Interviewer: The target is a TFIIB-type zinc ribbon-containing protein from Bacillales, possibly just one domain of it: MASIMYAIQCPSCGRSAYVDDYYKTDEKYIFCGVCGYYSTKTIEKYTENSFKYKEEECEGHGMFVLENKDGNCKKVKLSDSLTDEQLEELMESLMEENVNQEKSYLMSFKNGEFTILFGNPPEHFQLSFEEYRKKMIAKYGAPEYGFMVPIER

The starting minibinder is: GGLVLPVKDEEDERKALEIFDLVRKAHASGKLSKDVIREALKIAKGSKDLQIVALMAVMYVKRQ

Here is the predicted structure of the unmutated complex.
């Protein structure tokens, strides 16, 4: 069985995060494309009669998004754990000719506040989750279950 | 528009301007390369704020 996907309020920034919910195995992936918040619950081990889960959670610190001219994106959440090698690779990627410089951006999130350091992130990132929820329900209708707020397609 | 530099004090501001100058001059001469990127990151070593500045500098020159 595939997952179900829906939006929730990001615990880190209060904007919209998406959920990829594998409810049959109780696995869940949560990612905020606005601030870079990330939370996962995945199967680490399968035993004969049980699952053992690994859980991870990282606060949002911002996003670096590099978009190619064909529309594919490389998305990197900002964190204290980025190495010089990772930064070097990102900076080298920016020098490639197929990069859409107009759609690439860098945004930090600190102390509850966003700062656009470079570029123009998508306008819908400005919506609170409640504003996003109202917009999605108006556009796609109320979901069968109230927690399954639709995701923009 | 104006760039917002994520730096805290006068010493880091000087290093941020050094990084921007290094990258801008290299790009203008057609010599922006892996070696220049490494030099910029060396100036920024030990500071997450200055590492972000180095990234911003490359984004700035590649955009214009």
């Amino acid at each position: 069985m595939a997952s179900i996907m829906y939006a929730i309020q990001c615990p880190s920034c209060g904007r919209s995060a998406y959920v990829d919910d594998y409810y049959k195995t109780d696995e869940k992936y949560i990612f905020c494309g606005v601030c870079g918040y990330y939370s996962t619950k995945t199967i680490e081990k399968y035993t004969e009669n049980s699952f053992k889960y690994k859980e991870e959670e990282c606060e949002g610190h911002g996003m670096f998004v590099l978009e190619n001219k064909d529309g594919n994106c490389k998305k990197v959440k900002l964190s204290d754990s980025l190495t010089d090698e990772q930064l070097e690779e990102l900076m080298e990627s920016l020098m490639e000719e197929n990069v859409n410089q107009e759609k690439s951006y860098l945004m930090s999130f600190k102390n509850g506040e966003f700062t656009i350091l470079f570029g123009n992130p998508p306008e819908h990132f400005q919506l609170s989750f409640e504003e996003y929820r109202k917009k999605m329900i108006a556009k796609y209708g109320a979901p069968e279950y109230g927690f399954m707020v639709p995701i923009e397609r | 528009g104006g760039l917002v530099l994520p730096v805290k004090d006068e010493e880091d501001e000087r290093k941020a301007l050094e990084i921007f100058d290094l990258v801008r001059k290299a790009h203008a001469s057609g010599k922006l390369s892996k070696d220049v990127i490494r030099e910029a990151l060396k100036i920024a070593k030990g500071s997450k704020d200055l590492q972000i500045v180095a990234l911003m500098a490359v984004m700035y020159v590649k955009r214009q």

Where do they meet?

Designer: On a hydrophobic target surface formed by helix residues L87, M91, L94 and M95 and strand residues F64, L106, L117 and F118. The binder's third helix lies across it, while its second faces the target helix, forming salt bridges with E88 and E92. All structures and binding effects here are computational predictions, with no experimental measurements behind them.

Interviewer: The starting design is our first reference. I claim the V58K variant binds better. Agree or disagree?

Designer: Disagree; it's predicted to bind worse. V58, in the third helix, rests against target L94, and with lysine the complex has no reliable placement. A charge probably suits that nonpolar spot poorly.

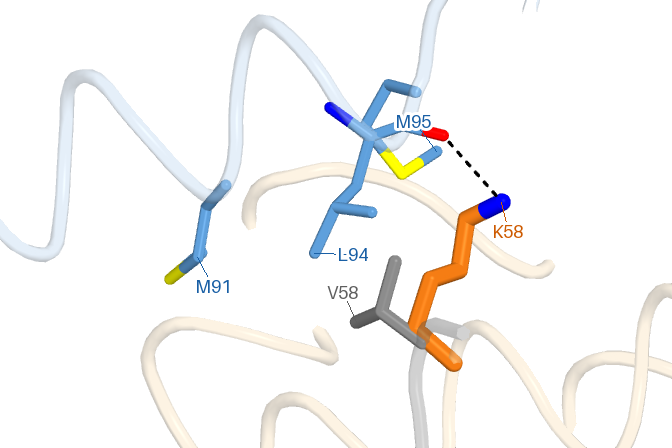
V58K near target M91, L94 and M95, with the old side chain gray, the new one orange and target residues blue. Dashes in these pictures mark polar contacts in a single prediction; the description keeps to bonds found in a majority of the models.

Interviewer: With Q51H, L55F and R63K together, is the complex more or less stable?

Designer: Less stable, as modelled. In the reference, Q51 hydrogen-bonds to target D84, L55 meets target F64 and L106, and R63, just past the third helix, touches target Q101 and F118. The variant's position is uncertain. The ring at 55 may crowd its neighbors, but no substitution can be singled out.

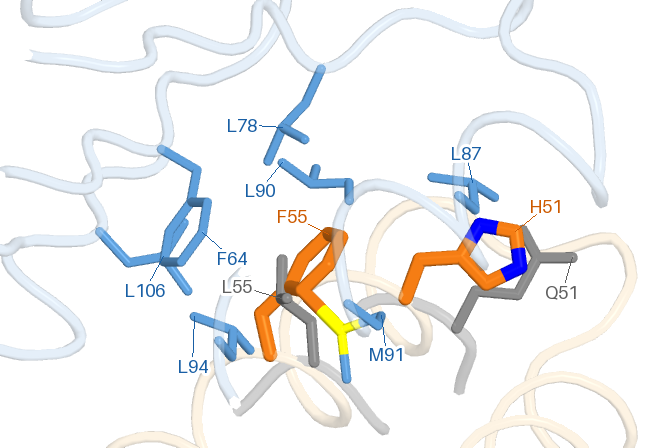
L55F and Q51H near target F64, L87, M91 and L106.

Interviewer: If G2S were built, would it beat the reference?

Designer: Most likely yes, according to the prediction, so it becomes the reference. Neither glycine nor serine in this N-terminal loop holds a steady contact with the target, and binder K62 loses its contact with target M95. The contacts don't explain the gain.

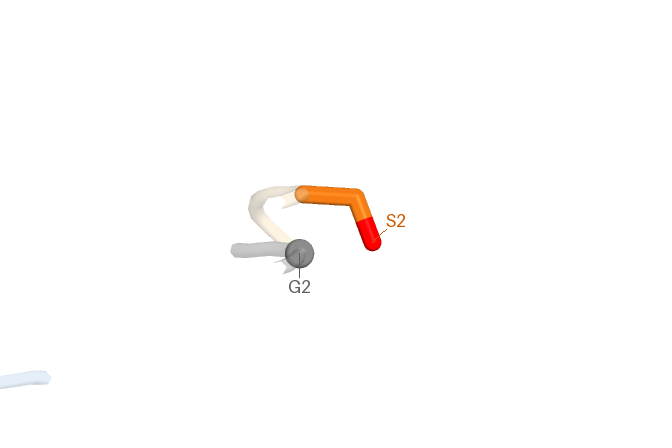
G2S, with no target residue close enough to be drawn.

Interviewer: Would K62W make the binder better?

Designer: Probably not; the prediction looks worse. K62, at the end of the third helix, touches target Q101. Tryptophan adds target M95 and E96, plus hydrogen bonds involving the backbone at target L94 and Q101. Meanwhile, binder K48 loses its hydrogen bond to the backbone of target L82. The local gains may come at the expense of fit elsewhere.

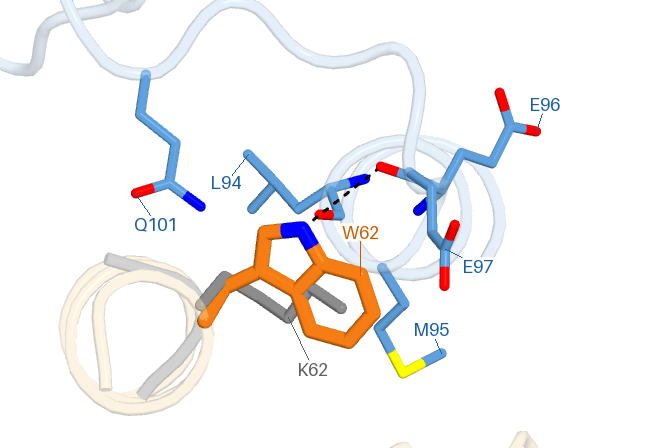
K62W near target L94, M95, E96 and Q101.

Interviewer: Frankly, are M56Y, V58L and M59R together bad news for binding?

Designer: Yes, predicted binding suffers badly, and no dependable arrangement emerges. M56 and V58 originally touch target L117 and L94, while M59 nestles among target F64, L94, L106 and F118. Burying arginine there is a plausible cause, though the other two substitutions also add bulk.

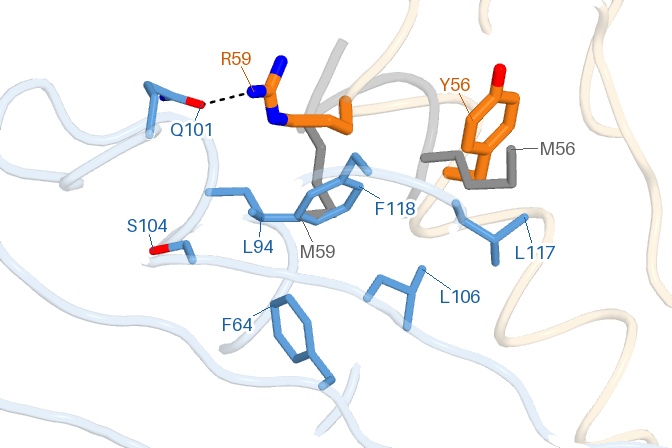
M59R and M56Y near target F64, L94, L106, L117 and F118.

Interviewer: Tell me if combining V4M, K62W and R63F compromises binding.

Designer: It doesn't; it strengthens predicted binding, and all three enter the reference. M4 reaches target T115, where valine had no steady contact. W62 trades target Q101 for M95, hydrogen-bonding to its backbone. F63 keeps arginine's contacts with target Q101 and F118, gives up E102, and adds L94, V99 and S104. A ring seems well suited to that largely nonpolar hollow. Since K62W alone was unfavorable, its companions apparently matter, though this variant can't divide the credit.

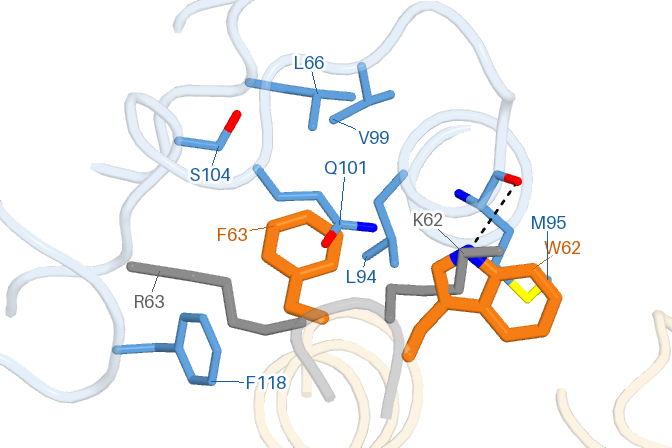
R63F and K62W near target L94, M95, V99, Q101 and F118.

Interviewer: My next claim is that Q51L improves on this reference. Do you agree?

Designer: No, its computed binding is worse. Both side chains at this third-helix position touch target L87, so the contacts offer no clear reason. Glutamine's polar tip may be more comfortable beside target D84.

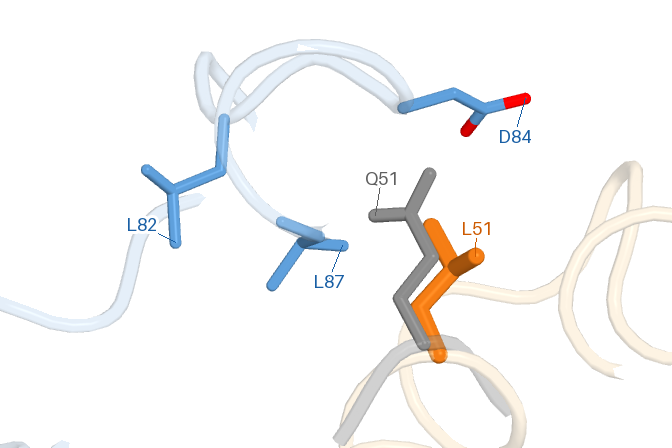
Q51L near target L82, D84 and L87.

Interviewer: Does F63N leave the complex more or less stable?

Designer: Much less stable, in the prediction. Asparagine stays by target V99 and Q101 and gains hydrogen bonds, including one to the backbone of L94, but loses the ring's packing with L94, S104 and F118. Binder M59 also lets go of target Y105 and L106. Hydrogen bonds seem a poor exchange for filling this hollow.

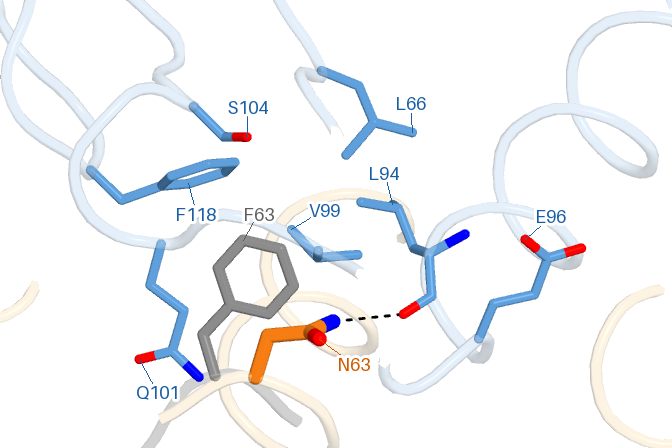
F63N near target L94, V99, Q101 and F118.

Interviewer: Would an F63Q variant outperform the reference?

Designer: Probably not; it's predicted to fall far short. Of phenylalanine's partners on the target, glutamine keeps only F118, and binder V58, M59 and Y60 each lose contact somewhere. A longer amide evidently can't replace the ring either, which may help seat the neighboring helix.

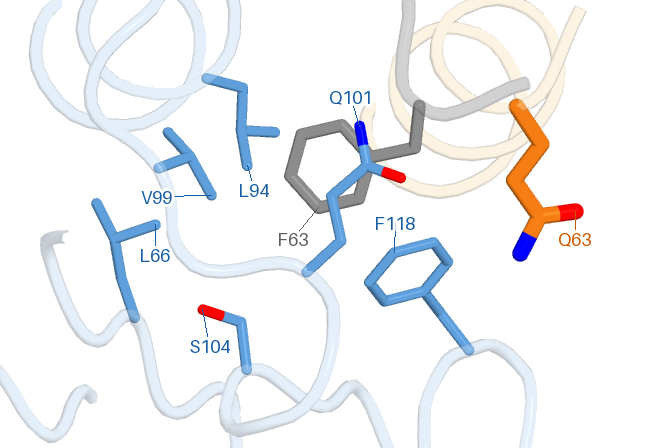
F63Q near target L94, V99, S104 and F118.

Interviewer: Would K48R, M59E and Y60W together improve the binder?

Designer: Probably not; the model looks far worse and leaves the binding geometry unresolved. In the reference, K48 hydrogen-bonds to the backbone of target D80, Y60 leans on target F118, and M59 lies among hydrophobic residues. I suspect the cost of burying glutamate at 59, but it isn't isolated.

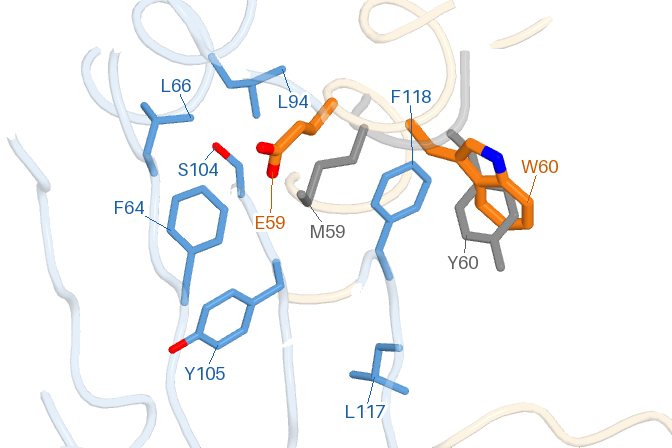
M59E and Y60W, laid onto the earlier design's pose, near target F64, L94, L117 and F118.

Interviewer: Is the combination of D49Y, L55Y and M59F bad news?

Designer: Yes, expected binding drops sharply, with no trustworthy fit to inspect. D49Y removes the charge that pairs with target K110. L55 and M59 both reach target F64 and L106, and rigid rings may not fit where these more adaptable chains do. Any of the three could contribute.

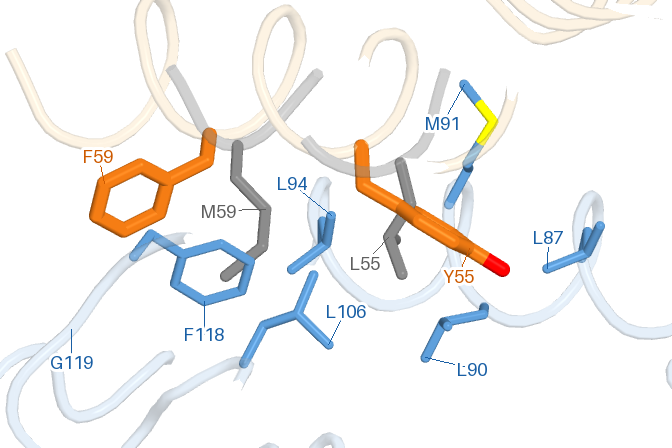
L55Y and M59F near target L87, M91, L106 and F118.

Interviewer: Do I52L, W62K and F63K together compromise binding?

Designer: Yes, severely, by the prediction. L52, in the third helix, keeps target L78 and adds L117. But K62 lacks tryptophan's hydrogen bond to the backbone of target M95, and K63 retains only target F118. Losing both aromatics likely outweighs anything gained at 52.

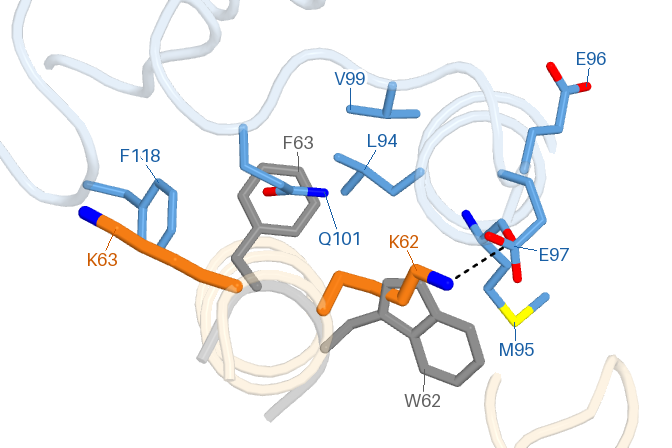
F63K and W62K near target L94, M95, V99 and F118.

Interviewer: Suppose I claim W62K alone makes a better binder.

Designer: I disagree; it's predicted to be far worse. Lysine still touches target M95 and hydrogen-bonds to the backbone of M95 and E96, while binder F63 loses target S104. Lysine was preferred before M4 and F63 arrived, so tryptophan's value appears to depend on its surroundings, perhaps through supporting the ring next door.

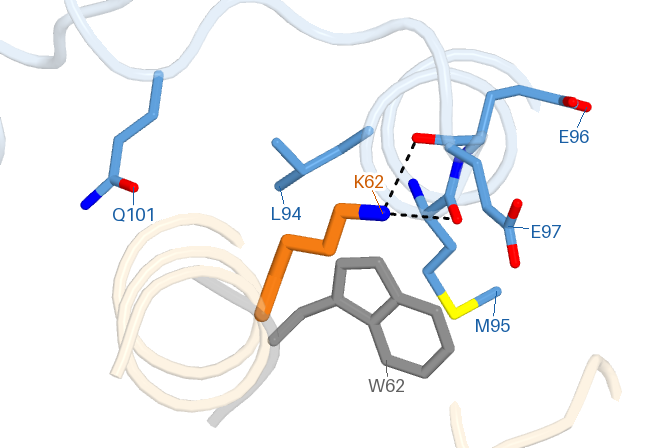
W62K near target L94, M95, E96 and Q101.

Interviewer: With A54G, is the complex more stable or less?

Designer: Far less stable, as computed. Alanine's methyl sits against target M91, which glycine hardly reaches. Binder K48 and W62 also lose their hydrogen bonds to the target backbone. Glycine probably leaves a gap and loosens the third helix.

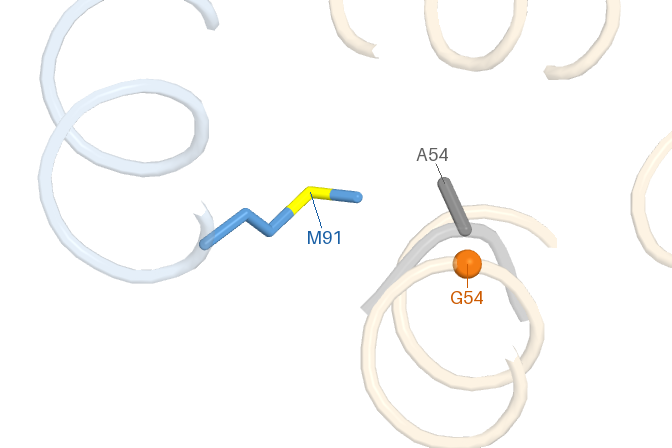
A54G beside target M91.

Interviewer: Assuming P6Q were made, would it beat the reference?

Designer: Probably not; they're predicted to be about even, so proline stays. P6, in the N-terminal loop, touches target L117. Glutamine instead hydrogen-bonds to target S108 and forms a backbone hydrogen bond with K110. The polar gains seem to offset the lost packing.

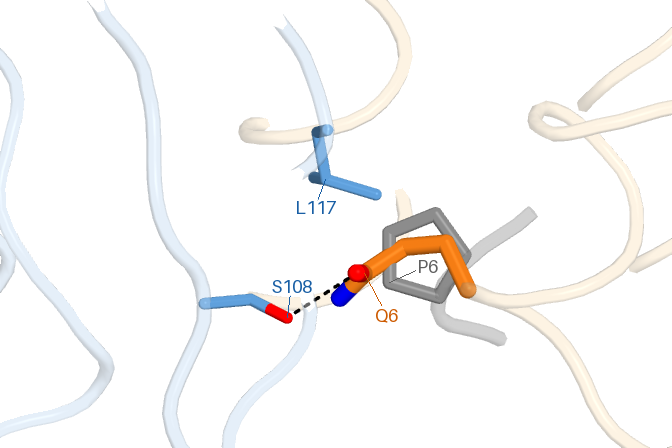
P6Q near target S108 and L117.

Interviewer: Would K48I, M56I and F63L make it better?

Designer: Probably not; the prediction is far worse, and the binder's placement is doubtful. Isoleucine can't make K48's side-chain hydrogen bond to target D80's backbone, I56 puts a branched residue where methionine meets target L117, and leucine offers less surface than F63. Their separate costs are unknown.

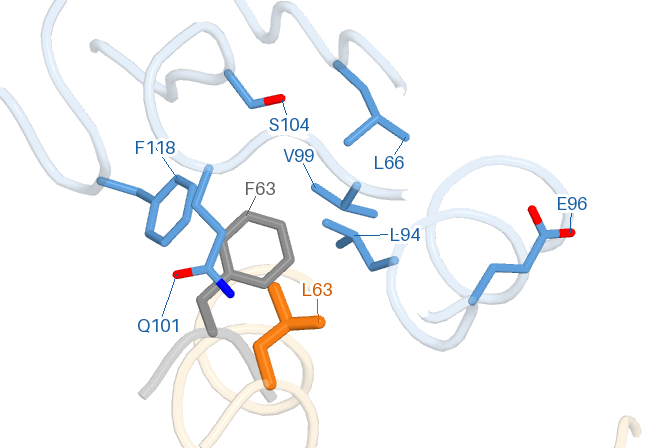
F63L near target L94, V99, Q101 and F118.

Interviewer: Plainly, is L41I bad news for binding?

Designer: No, good news: predicted binding rises greatly, and this becomes the reference. Both residues, in the second helix, touch target D84, L87, E88 and M91. The differences lie elsewhere. Binder K45 gains a salt bridge with target D84, K48 moves its hydrogen bond from the backbone of target D80 to S79 and touches S81, and M59 loses target L106. Isoleucine's different branching may let this end of the binder settle better.

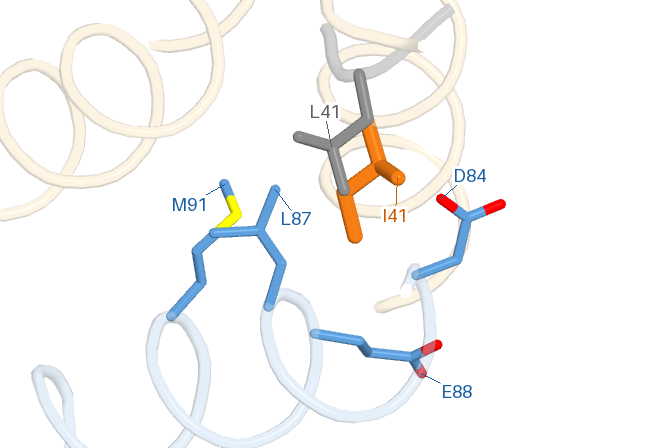
L41I near target D84, L87, E88 and M91.

Interviewer: Tell me whether M4I, I41Y and Q64I compromise binding.

Designer: Yes, modelled binding is heavily compromised, without a convincing docked arrangement. In the reference, M4 touches target T115, terminal Q64 makes a backbone hydrogen bond with target Q101, and I41 sits against the target helix. Tyrosine may be too large there, though the other substitutions could share the blame.

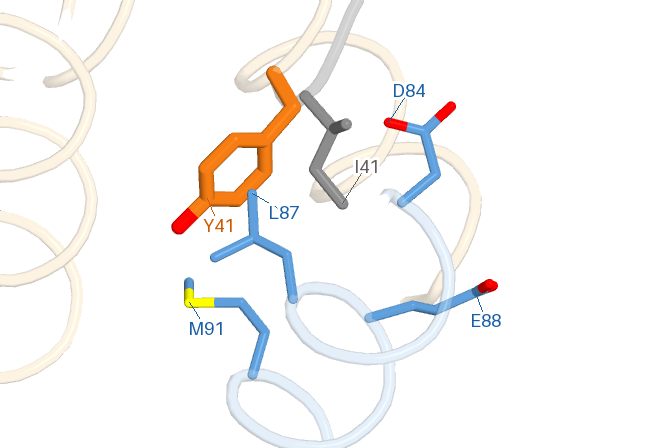
I41Y near target D84, L87, E88 and M91.

Interviewer: I claim K48Q, I52L and A54G together bind better. Agree or disagree?

Designer: Disagree; predicted binding is worse. Q48 hydrogen-bonds to the backbone of target S79 and D80 but loses S81. L52 keeps target L78 and loses L106, while G54 only grazes target M91. The binder's K45 salt bridge and W62 hydrogen bond to target M95 also disappear. Glycine is a likely contributor, given its earlier result alone.

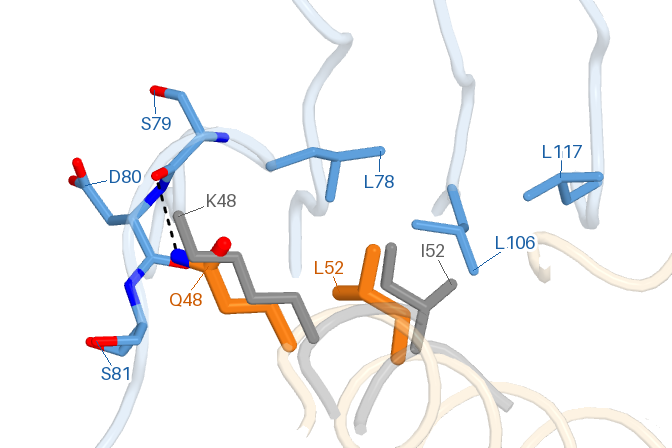
K48Q and I52L near target L78, S79, D80, S81 and L106.

Interviewer: Which design comes out best overall?

Designer: The one carrying G2S, V4M, L41I, K62W and R63F. Its modelled interface is confident, and it's predicted to bind far better than the start: GSLMLPVKDEEDERKALEIFDLVRKAHASGKLSKDVIREAIKIAKGSKDLQIVALMAVMYVWFQ

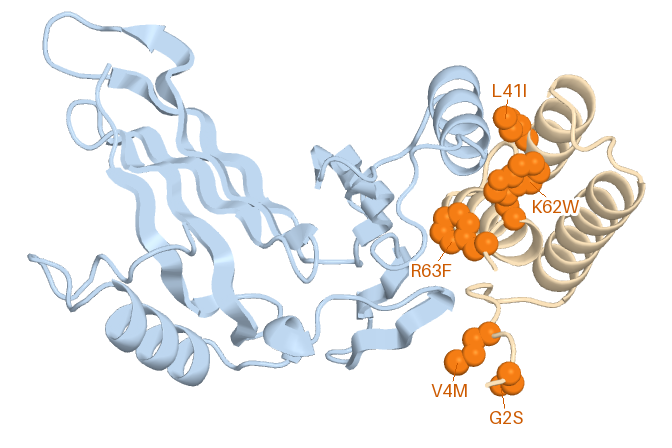
The whole final complex, with the target pale blue, the binder pale orange and side chains that differ from the start as orange spheres.

Interviewer: So what does this target want from a binder?

Designer: The predictions favor a nonpolar third-helix face, with A54 against target M91 and L55, V58 and M59 covering the surface around target F64, M91, L94 and F118. They favor phenylalanine at 63, in the hollow bounded by target L94, V99 and F118, and tryptophan at 62 once M4 and F63 are present. At 41, isoleucine is preferred over leucine.

Around that core, the best model uses binder K34, R38 and K45 to meet the target's acidic helix, D49 to pair with target K110, and K48 and Q51 to hydrogen-bond to the backbone of a target loop. Position 6 accepts proline or glutamine, and serine is favored at 2 for reasons the contacts don't reveal.

The predictions argue against lysine at 58, glycine at 54, leucine at 51 and polar replacements for F63. Charges at 59 and rings at 41 or 55 also look risky, though those appear only in combinations. Extra hydrogen bonds seldom seem to make up for lost hydrophobic fit here.